# Mutating an antibody Fv against a plasminogen kringle domain

The target was a kringle domain of plasminogen, the precursor of the clot-dissolving enzyme plasmin, from the wallaby Notamacropus eugenii. Its site combined aromatic residues on strands with loops rich in charged side chains.

Target sequence: DCKSGNGRNYRGTLSKTKSGITCQKWSDLSPHVPNYAPSKYPDAGLEKNYCRNPDDDVKGPWCYTTNPDIRYEYCDVPEC

Starting Fv: VH: QVQLQESGPGLVKPSQTLSLTCSFSGFSSSTIYKPLGWIRQPSGKGLEWLAYIGGSVDGEYNPSLKSRLTISKDTSKNQVSLKITSVTAADTAVYFCARLRDGYFLYWGQGTLVTVSS VL: DIQMTQSTSSLSASVGDRVTITCRASQRIGIFLAWYQQKPGKAVKLLIYYASRLQSGVPSRFSGSGSGTDYTLTISSLQQEDFATYFCQQFFSKTLTFGQGTKLEIK

The two are predicted to dock like this:
């Protein structure tokens, strides 16, 4: 359950952000409307509410948060 | 009613660090978790996004300016600060802070003019 | 970086006109587009978010459309107070970009 590089291929099950907020499901439209959705990016592993890196962000895997005031946060995925 | 007020030095000499503060007023203990961002506008020019910071995470920065920018939040003072290092005349602008929602800027301050001149 | 282009820098119109301001994204950004109004000496005002949703308190003569790369802001019957500069802004990316602005002037 670790990442290599930016974690673009990370497929682990971490589902909380660095600050401990539970991730929103990638298929949900609330509280945040996703610009990365499973239907648009079927190969990005946007499964359940797991931390992922569909945009190859250099800061690593992230998720939309369940806090309506905070659209997204990075996840604390350890290096392999 | 939520209000944002920018505070800055007015005049800064080239090569120095420009420090700006955005004070957040309104009713809510959760105000410190609201995302805020900074945008600037040189005279007669367009809007340029600089940075934003969320409730508990590191800031995001305009990639063309990232090496010179630092955004931070002081939850005890209900303030967000922006520092820009090594300023030049190109950094002369009106600086706005604004409440970020989902990536768009819901409420803007009135802006504060900063002039970089020797 | 996603670049936002407002190809018209200045537009002249008369009170009562229907005005359309355009904005183009360098890639598809879906509905993740906002429009702002700026008048000299005034705070910038959000008009439209998610491409077509009208912000609370904004007159209904304003509307937005687009869902790919080409976006429009429409003022159905121009009022005296609508003479201002209008900016589009994408928020598809975590790094945000504005268009250059379109100044709407009295004809």
């Amino acid at each position: 359950d670790c990442k290599s590089g930016n974690g673009r291929n990370y497929r682990g099950t971490l589902s909380k952000t660095k600050s401990g907020i539970t991730c929103q499901k990638w298929s949900d439209l609330s509280p945040h409307v996703p610009n990365y959705a499973p239907s648009k990016y079927p190969d990005a592993g946007l499964e359940k509410n797991y931390c992922r890196n569909p945009d190859d962000d250099v800061k690593g895997p992230w998720c939309y948060t369940t806090n309506p005031d905070i659209r997204y946060e990075y996840c604390d995925v350890p290096e392999c | 009613q939520v209000q944002l007020q920018e505070s800055g030095p007015g005049l800064v000499k080239p090569s120095q660090t420009l420090s700006l503060t955005c004070s957040f007023s309104g009713f809510s203990s959760s105000t410190i978790y609201k995302p805020l961002g900074w945008i600037r506008q040189p005279s007669g020019k367009g809007l340029e996004w600089l940075a934003y910071i969320g409730g508990s995470v590191d800031g995001e920065y305009n990639p063309s300016l990232k090496s010179r920018l630092t955004i931070s939040k002081d939850t005890s003072k209900n303030q967000v600060s922006l520092k820009i290092t090594s300023v030049t005349a190109a950094d002369t602008a009106v600086y706005f802070c604004a409440r970020l929602r989902d990536g768009y800027f819901l409420y803007w301050g009135q802006g504060t003019l900063v002039t970089v001149s020797s | 970086d996603i670049q936002m282009t407002q190809s018209t820098s200045s537009l002249s119109a008369s009170v009562g006109d229907r005005v359309t301001i355009t904005c183009r994204a360098s890639q598809r950004i879906g509905i993740f587009l906002a429009w702002y109004q700026q008048k000299p000496g005034k705070a910038v005002k959000l008009l439209i978010y998610y491409a077509s949703r009208l912000q609370s308190g904004v007159p209904s003569r304003f509307s937005g459309s687009g869902s790919g790369t080409d976006y429009t802001l429409t003022i159905s019957s121009l009022q005296q107070e609508d003479f201002a500069t209008y900016f589009c802004q994408q928020f598809f990316s975590k790094t945000l970009t504005f268009g250059q602005g379109t100044k709407l002037e009295i004809k």

All structures and binding effects here were computed, and experiments might show something different. Numbering is sequential along each chain; binder residues are marked VH or VL, and unmarked residues belong to the target. Each step mutated the reference, meaning the best design so far.

## Step 1: VH K34→Y, Y52→L, R101→V; VL Y50→S

The mutations replaced VH K34 and VH R101, both salt-bridged to D69, along with VH Y52, hydrogen-bonded to Y72, and VL Y50, which lay against V33. Predicted binding was greatly reduced. The Fv could not be placed reliably, perhaps because several contacts disappeared together.

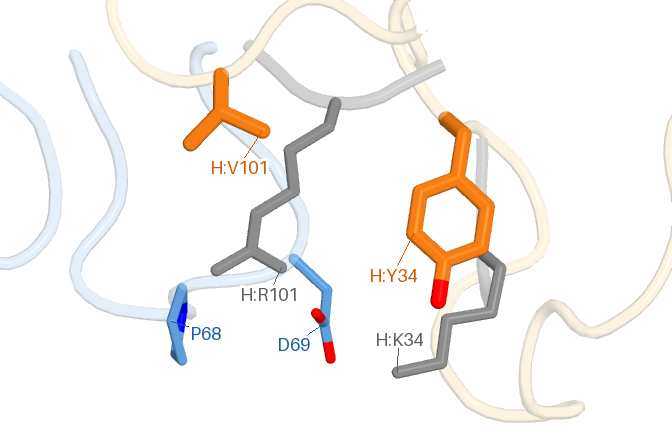
VH R101→V and VH K34→Y are shown with P68 and D69, with old side chains gray, new ones orange and target residues blue. These views use one predicted model apiece and draw its polar contacts as dashes; a bond that most other predictions lack is treated as absent in the text.

## Step 2: VH S56→D; VL F32→L

VH S56 had grazed E73, while the ring of VL F32 rested on V33 and N35. Replacing them gave a predicted gain and a new reference. VL L32 kept both contacts and reached R71. VH D102 gained a salt bridge to R71, a backbone hydrogen bond to D69 and packing against H32. The smaller leucine may have let these groups settle together, outweighing the placement of acidic VH D56 near E73.

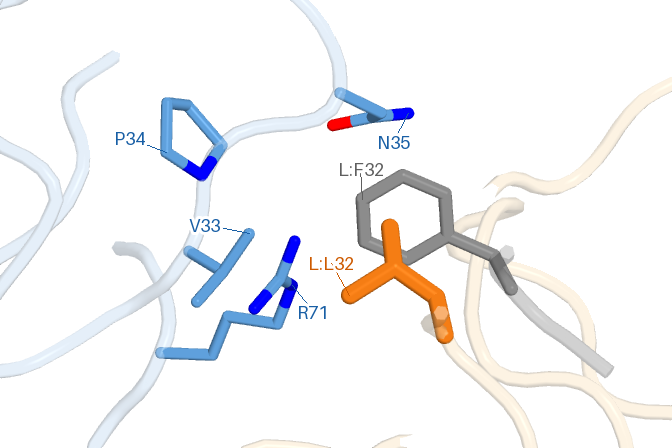
VL F32→L is shown with V33, P34, N35 and R71.

## Step 3: VH T31→S, G54→F, D56→S; VL F91→Y

VH T31 and VH G54 had no stable contacts, VH D56 faced E73, and VL F91 brushed R71. The mutant's predicted affinity was lower. VH F54 packed against I70 and Y72, and VH S56 hydrogen-bonded to E73, but VH D58 now approached that same acid. The bulky ring may have shifted CDR-H2 unfavorably.

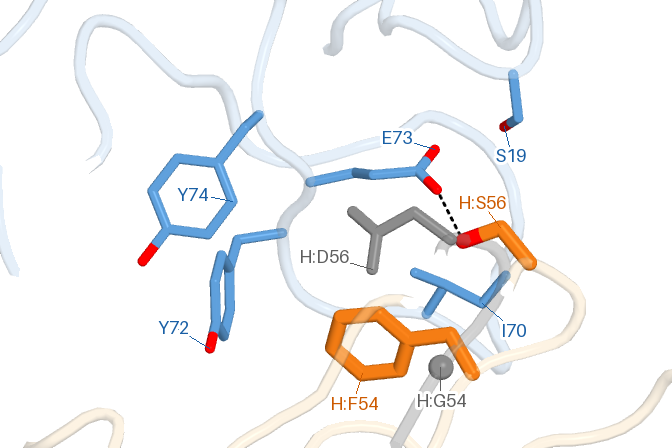
VH D56→S and VH G54→F appear with S19, I70, Y72, E73 and Y74.

## Step 4: VH K34→L, G59→A

Leucine replaced the lysine paired with D69, and alanine replaced a glycine whose backbone bonded to K59. A large predicted loss followed. No dependable binding mode emerged; losing the positive charge may have contributed.

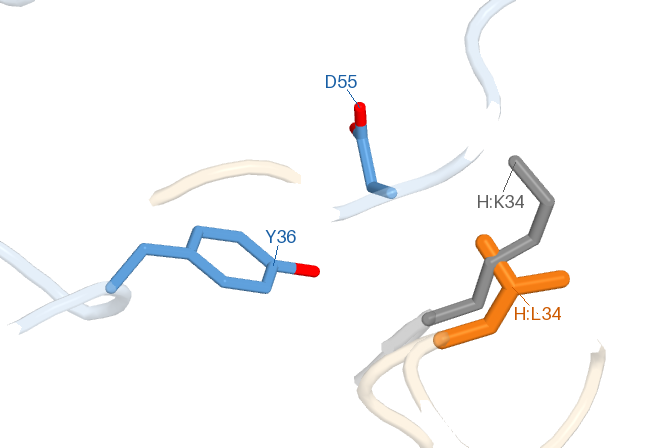
VH K34→L is shown with Y36 and D55, the old binder overlaid on the new pose.

## Step 5: VH Y33→D; VL I31→Y, F91→E

VH Y33 had contacted I21 and I70, VL I31 had met V33, and VL F91 had skimmed R71. The set was computed to be strongly unfavorable, leaving the complex uncertain. Putting an acid beside two target isoleucines was one plausible cost.

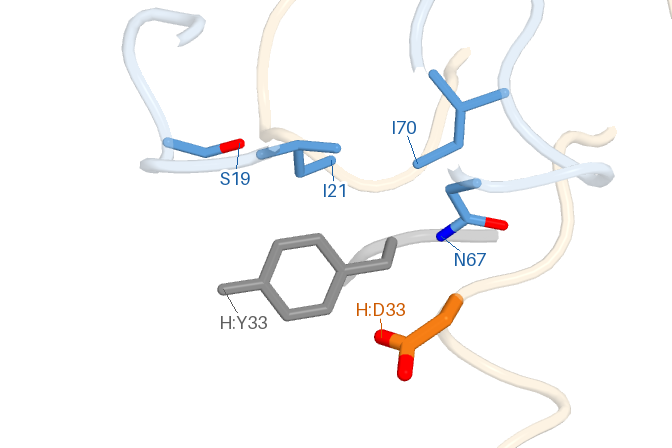
VH Y33→D appears with S19, I21, N67 and I70.

## Step 6: VH P35→V, G59→A

Valine replaced a proline lying against D69 and I70, while the glycine bonded to K59 again became alanine. Predicted affinity was far lower. With no reliable structure, contacts could not explain why.

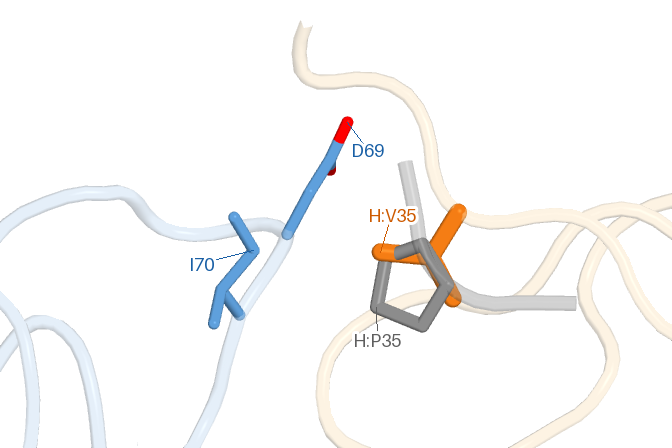
VH P35→V is shown with D69 and I70.

## Step 7: VH G54→L, G59→A; VL F92→Y

VH G54 lacked a steady partner, whereas the backbones of VH G59 and VL F92 bonded to K59 and N35, respectively. Predicted binding was improved, and all three mutations were carried forward. Both bonds survived, VH L54 packed against Y72, and VH D58 reached Y74. Leucine probably covered aromatic surface that glycine could not, although its effect was not isolated.

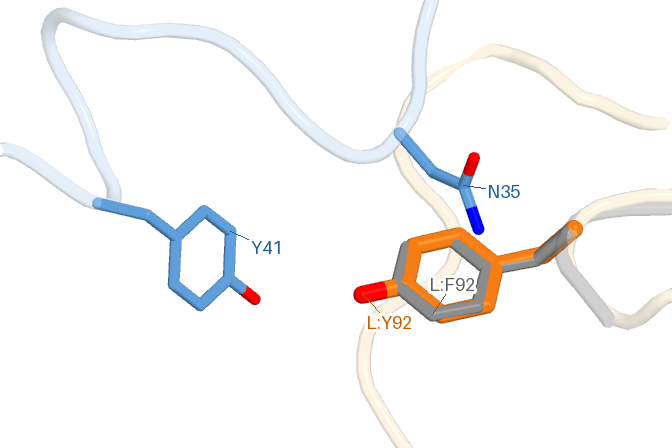
VL F92→Y appears with N35 and Y41.

## Step 8: VH G55→P, G103→N; VL G30→D

Three glycines were replaced: VH G55 had grazed I70 and E73, VH G103 had brushed R71, and VL G30 had no lasting contact. Predicted binding was essentially unchanged, so the reference stood. VH P55 met I70, VH N103 met R71, and VL D30 formed a salt bridge with K40. Lost packing between VL I31 and V33 may have offset these additions.

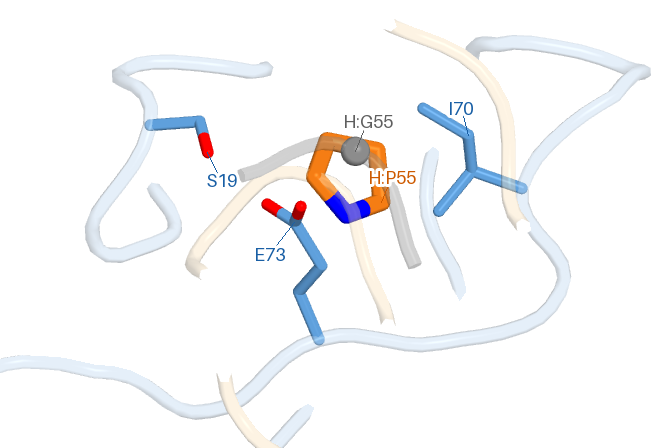
VH G55→P is shown with S19, I70 and E73.

## Step 9: VH Y52→V, R101→N; VL Y50→M

VH Y52 had packed and hydrogen-bonded with Y72, as VL Y50 had with V33, while VH R101 paired with D69. Their replacement brought a large predicted loss. VH V52 lost contact, VH N101 only grazed P68 and D69, and VL M50 kept just the packing. The salt bridge from VH R99 to D69 also went, suggesting that too many polar interactions had been removed.

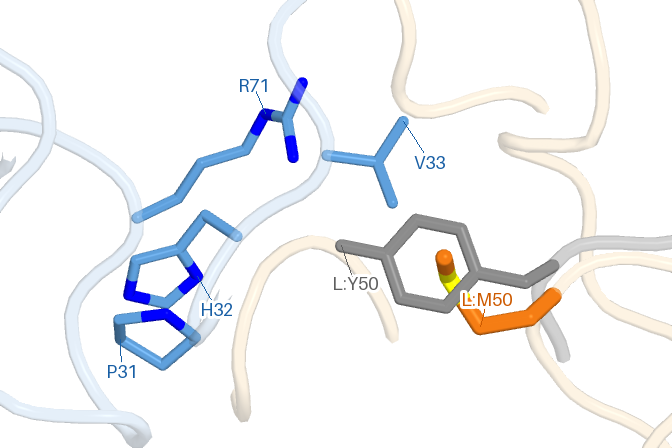
VL Y50→M appears with P31, H32, V33 and R71.

## Step 10: VH I32→Y, K34→L

VH I32 had no steady contact, and VH K34 formed a salt bridge with D69. Mutating both was computed to be unfavorable. VH Y32 found no partner, VH L34 scarcely reached D69, and VH P35 lost its contact there. Leucine probably complemented this acidic spot less well than lysine.

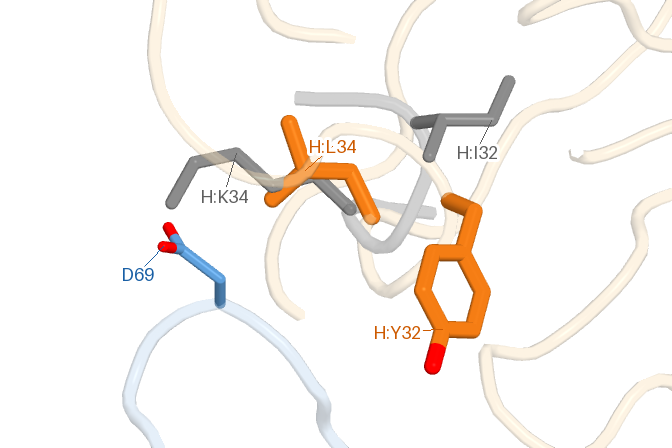
VH K34→L and VH I32→Y are shown with D69.

## Step 11: VH G55→P, G103→N

The glycines that lightly touched I70, E73 and R71 were replaced again, this time with VL untouched. Predicted affinity stayed about level, and the reference was retained. Proline packed against I70 and asparagine against R71, but these contacts apparently added little.

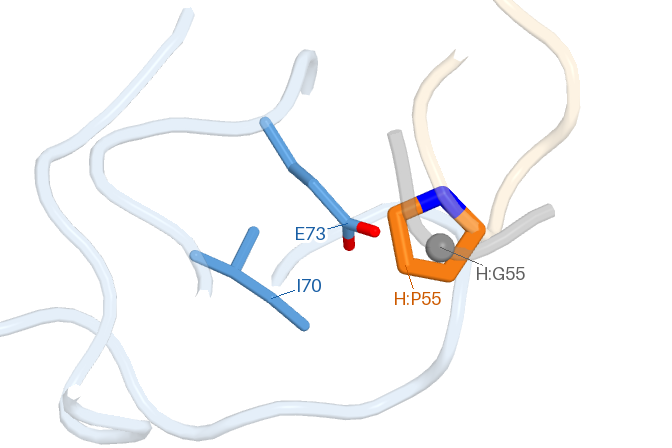
VH G55→P appears with I70 and E73.

## Step 12: VH P35→V, G103→N; VL G30→D

VH P35 had rested on D69 and I70, VH G103 had skimmed R71, and VL G30 had no stable partner. Predicted binding was reduced. The contacts with R71 and K40 formed again, but VH V35 held only I70, VH D102 lost its backbone bond to D69, and two VL residues left V33. Those losses probably outweighed the additions.

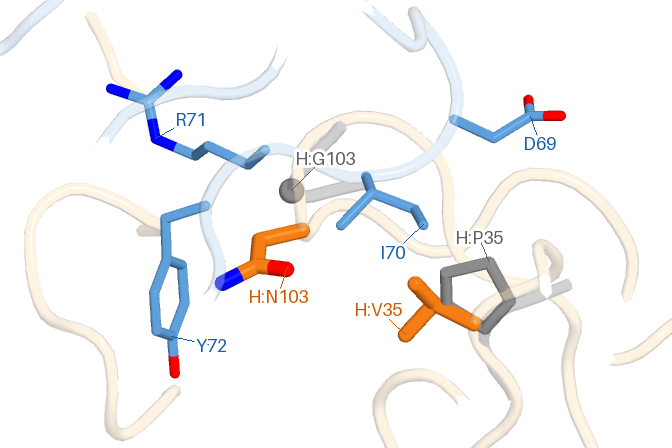
VH P35→V and VH G103→N are shown with D69, I70, R71 and Y72.

## Step 13: VH G103→N; VL G30→D

The same two glycines, one near R71 and one unengaged, were mutated with VH P35 intact. The pair was computed to be roughly neutral and was not kept. VH N103 met R71 and VL D30 paired with K40, while VL I31 left V33. By comparison, VH P35→V appeared responsible for the predicted loss in step 12.

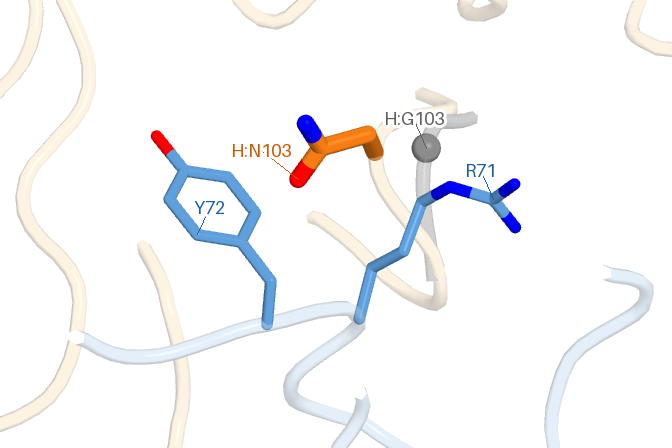
VH G103→N appears with R71 and Y72.

## Step 14: VH G55→P, D56→S, V57→G, G103→N

The two glycines had grazed I70, E73 and R71, while VH D56 and VH V57 made no steady contact. A slight predicted gain made this design the reference. VH P55 and VH N103 packed as before, and the backbone of VH S56 bonded to E73. Only the serine and new glycine distinguished it from step 11, so removing an acid near E73 or loosening the loop may have helped.

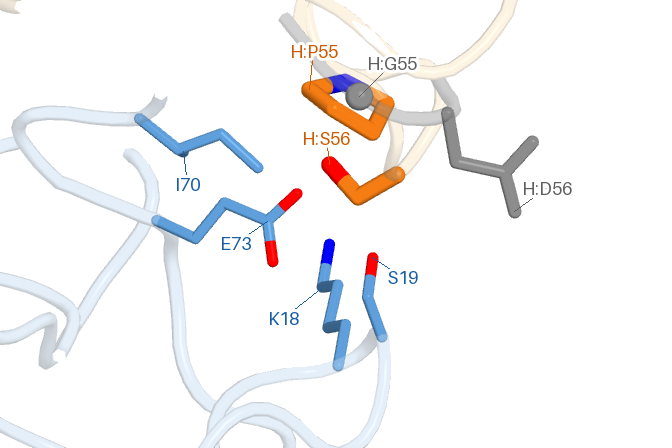
VH D56→S and VH G55→P are shown with K18, S19, I70 and E73.

## Step 15: VH K34→L, L36→F; VL F91→R

VH K34 had paired with D69, VH L36 had no stable contact, and VL F91 had brushed R71. Predicted affinity was lower after these mutations. VH L34 touched D69 without a salt bridge, VH F36 stayed unengaged, and VL R91 set a positive charge against R71. Either charge change could have been responsible.

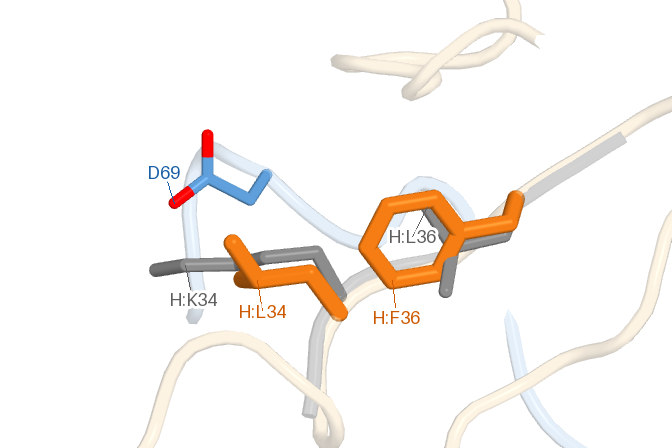
VH K34→L and VH L36→F appear with D69.

## Step 16: VH P35→V, N103→G

Valine replaced the proline on D69 and I70, and the asparagine on R71 reverted to glycine. Predicted binding was about unchanged, leaving the reference in place. VH V35 kept I70, VH G103 only grazed R71, and VH K34 lost its salt bridge. New contacts from VH Y33 to S19, I21 and I70 may have compensated.

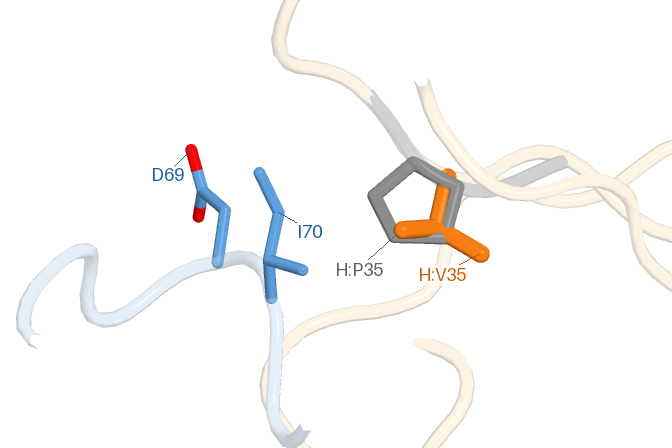
VH P35→V is shown with D69 and I70.

## Step 17: VH L54→F, S56→Q, R101→N

VH L54 had covered Y72 and E73, VH S56 had bonded to E73, and VH R101 by now only skimmed P68 and D69. The combination was computed to be strongly unfavorable. VH F54 met I70 and Y72, VH Q56 bonded to E73, and VH N101 remained marginal. However, VH P35, VH Y52 and VH A59 each lost a contact. Larger side chains may have displaced CDR-H2, or the arginine's charge may have mattered at a distance.

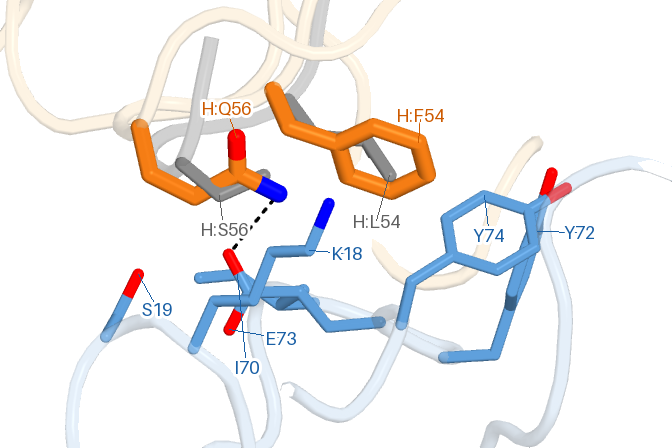
VH L54→F and VH S56→Q appear with K18, S19, I70, Y72, E73 and Y74.

## Step 18: VH P35→V, P55→V

Both prolines had touched I70, and VH P35 had also touched D69. Exchanging them for valines produced no clear predicted gain or loss, and neither was kept. Both valines packed against I70, suggesting that compact nonpolar side chains sufficed in this background.

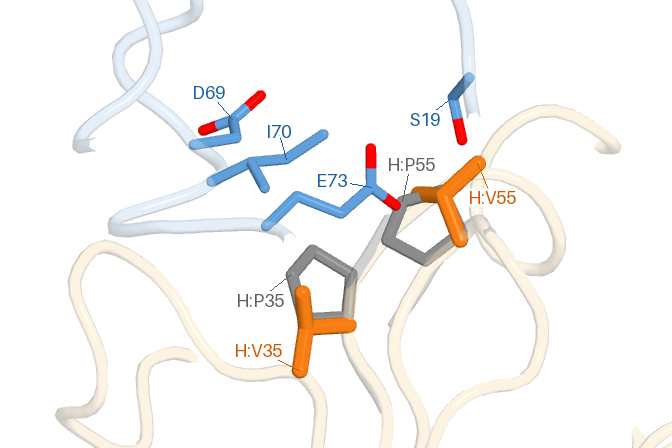
VH P55→V and VH P35→V are shown with S19, D69, I70 and E73.

## The final design and the target's preferences

The design from step 14 was best overall, with a confidently modelled interface and much higher predicted affinity than the start. It carried VH G54→L, G55→P, V57→G, G59→A and G103→N, plus VL F32→L and F92→Y.

Final Fv: VH: QVQLQESGPGLVKPSQTLSLTCSFSGFSSSTIYKPLGWIRQPSGKGLEWLAYILPSGDAEYNPSLKSRLTISKDTSKNQVSLKITSVTAADTAVYFCARLRDNYFLYWGQGTLVTVSS VL: DIQMTQSTSSLSASVGDRVTITCRASQRIGILLAWYQQKPGKAVKLLIYYASRLQSGVPSRFSGSGSGTDYTLTISSLQQEDFATYFCQQFYSKTLTFGQGTKLEIK

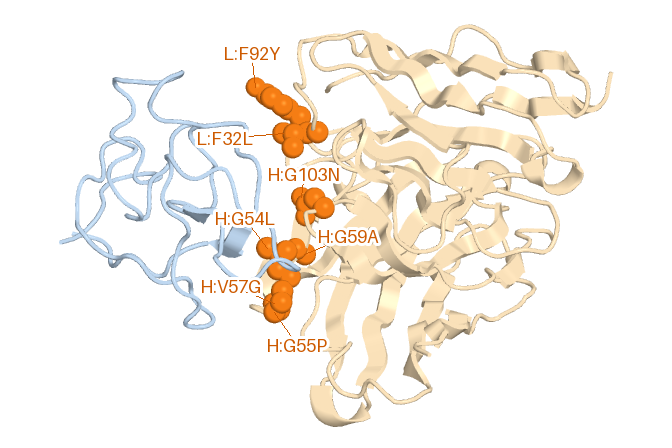
The final complex shows the target in pale blue, the binder in pale orange and side chains differing from the start as orange spheres.

The predictions favored matched charges: VH K34 and VH R99 at D69, and VH D102 at R71. VL K94 bridged D55 and D57 while lying against W62 and Y72, and VH D58 and VH E60 paired with K18 and K59. Of these binder residues, only VH K34 was mutated, so the others' importance was inferred from contacts alone.

Around those charges, the favored designs kept tyrosines that both packed and hydrogen-bonded, VH Y52 at Y72 and VL Y50 at V33. They used leucine at VH 54 and VL 32, with a small neutral residue at VH 56. Proline was the safer choice at VH 35, where tolerance of valine depended on the background.

The predictions disfavored combinations that removed the charge of VH K34 or VH R101, replaced those two tyrosines, put phenylalanine at VH 54, or introduced charge at VH 33 or VL 91. Extra contacts, such as a salt bridge to K40, did not guarantee higher predicted affinity.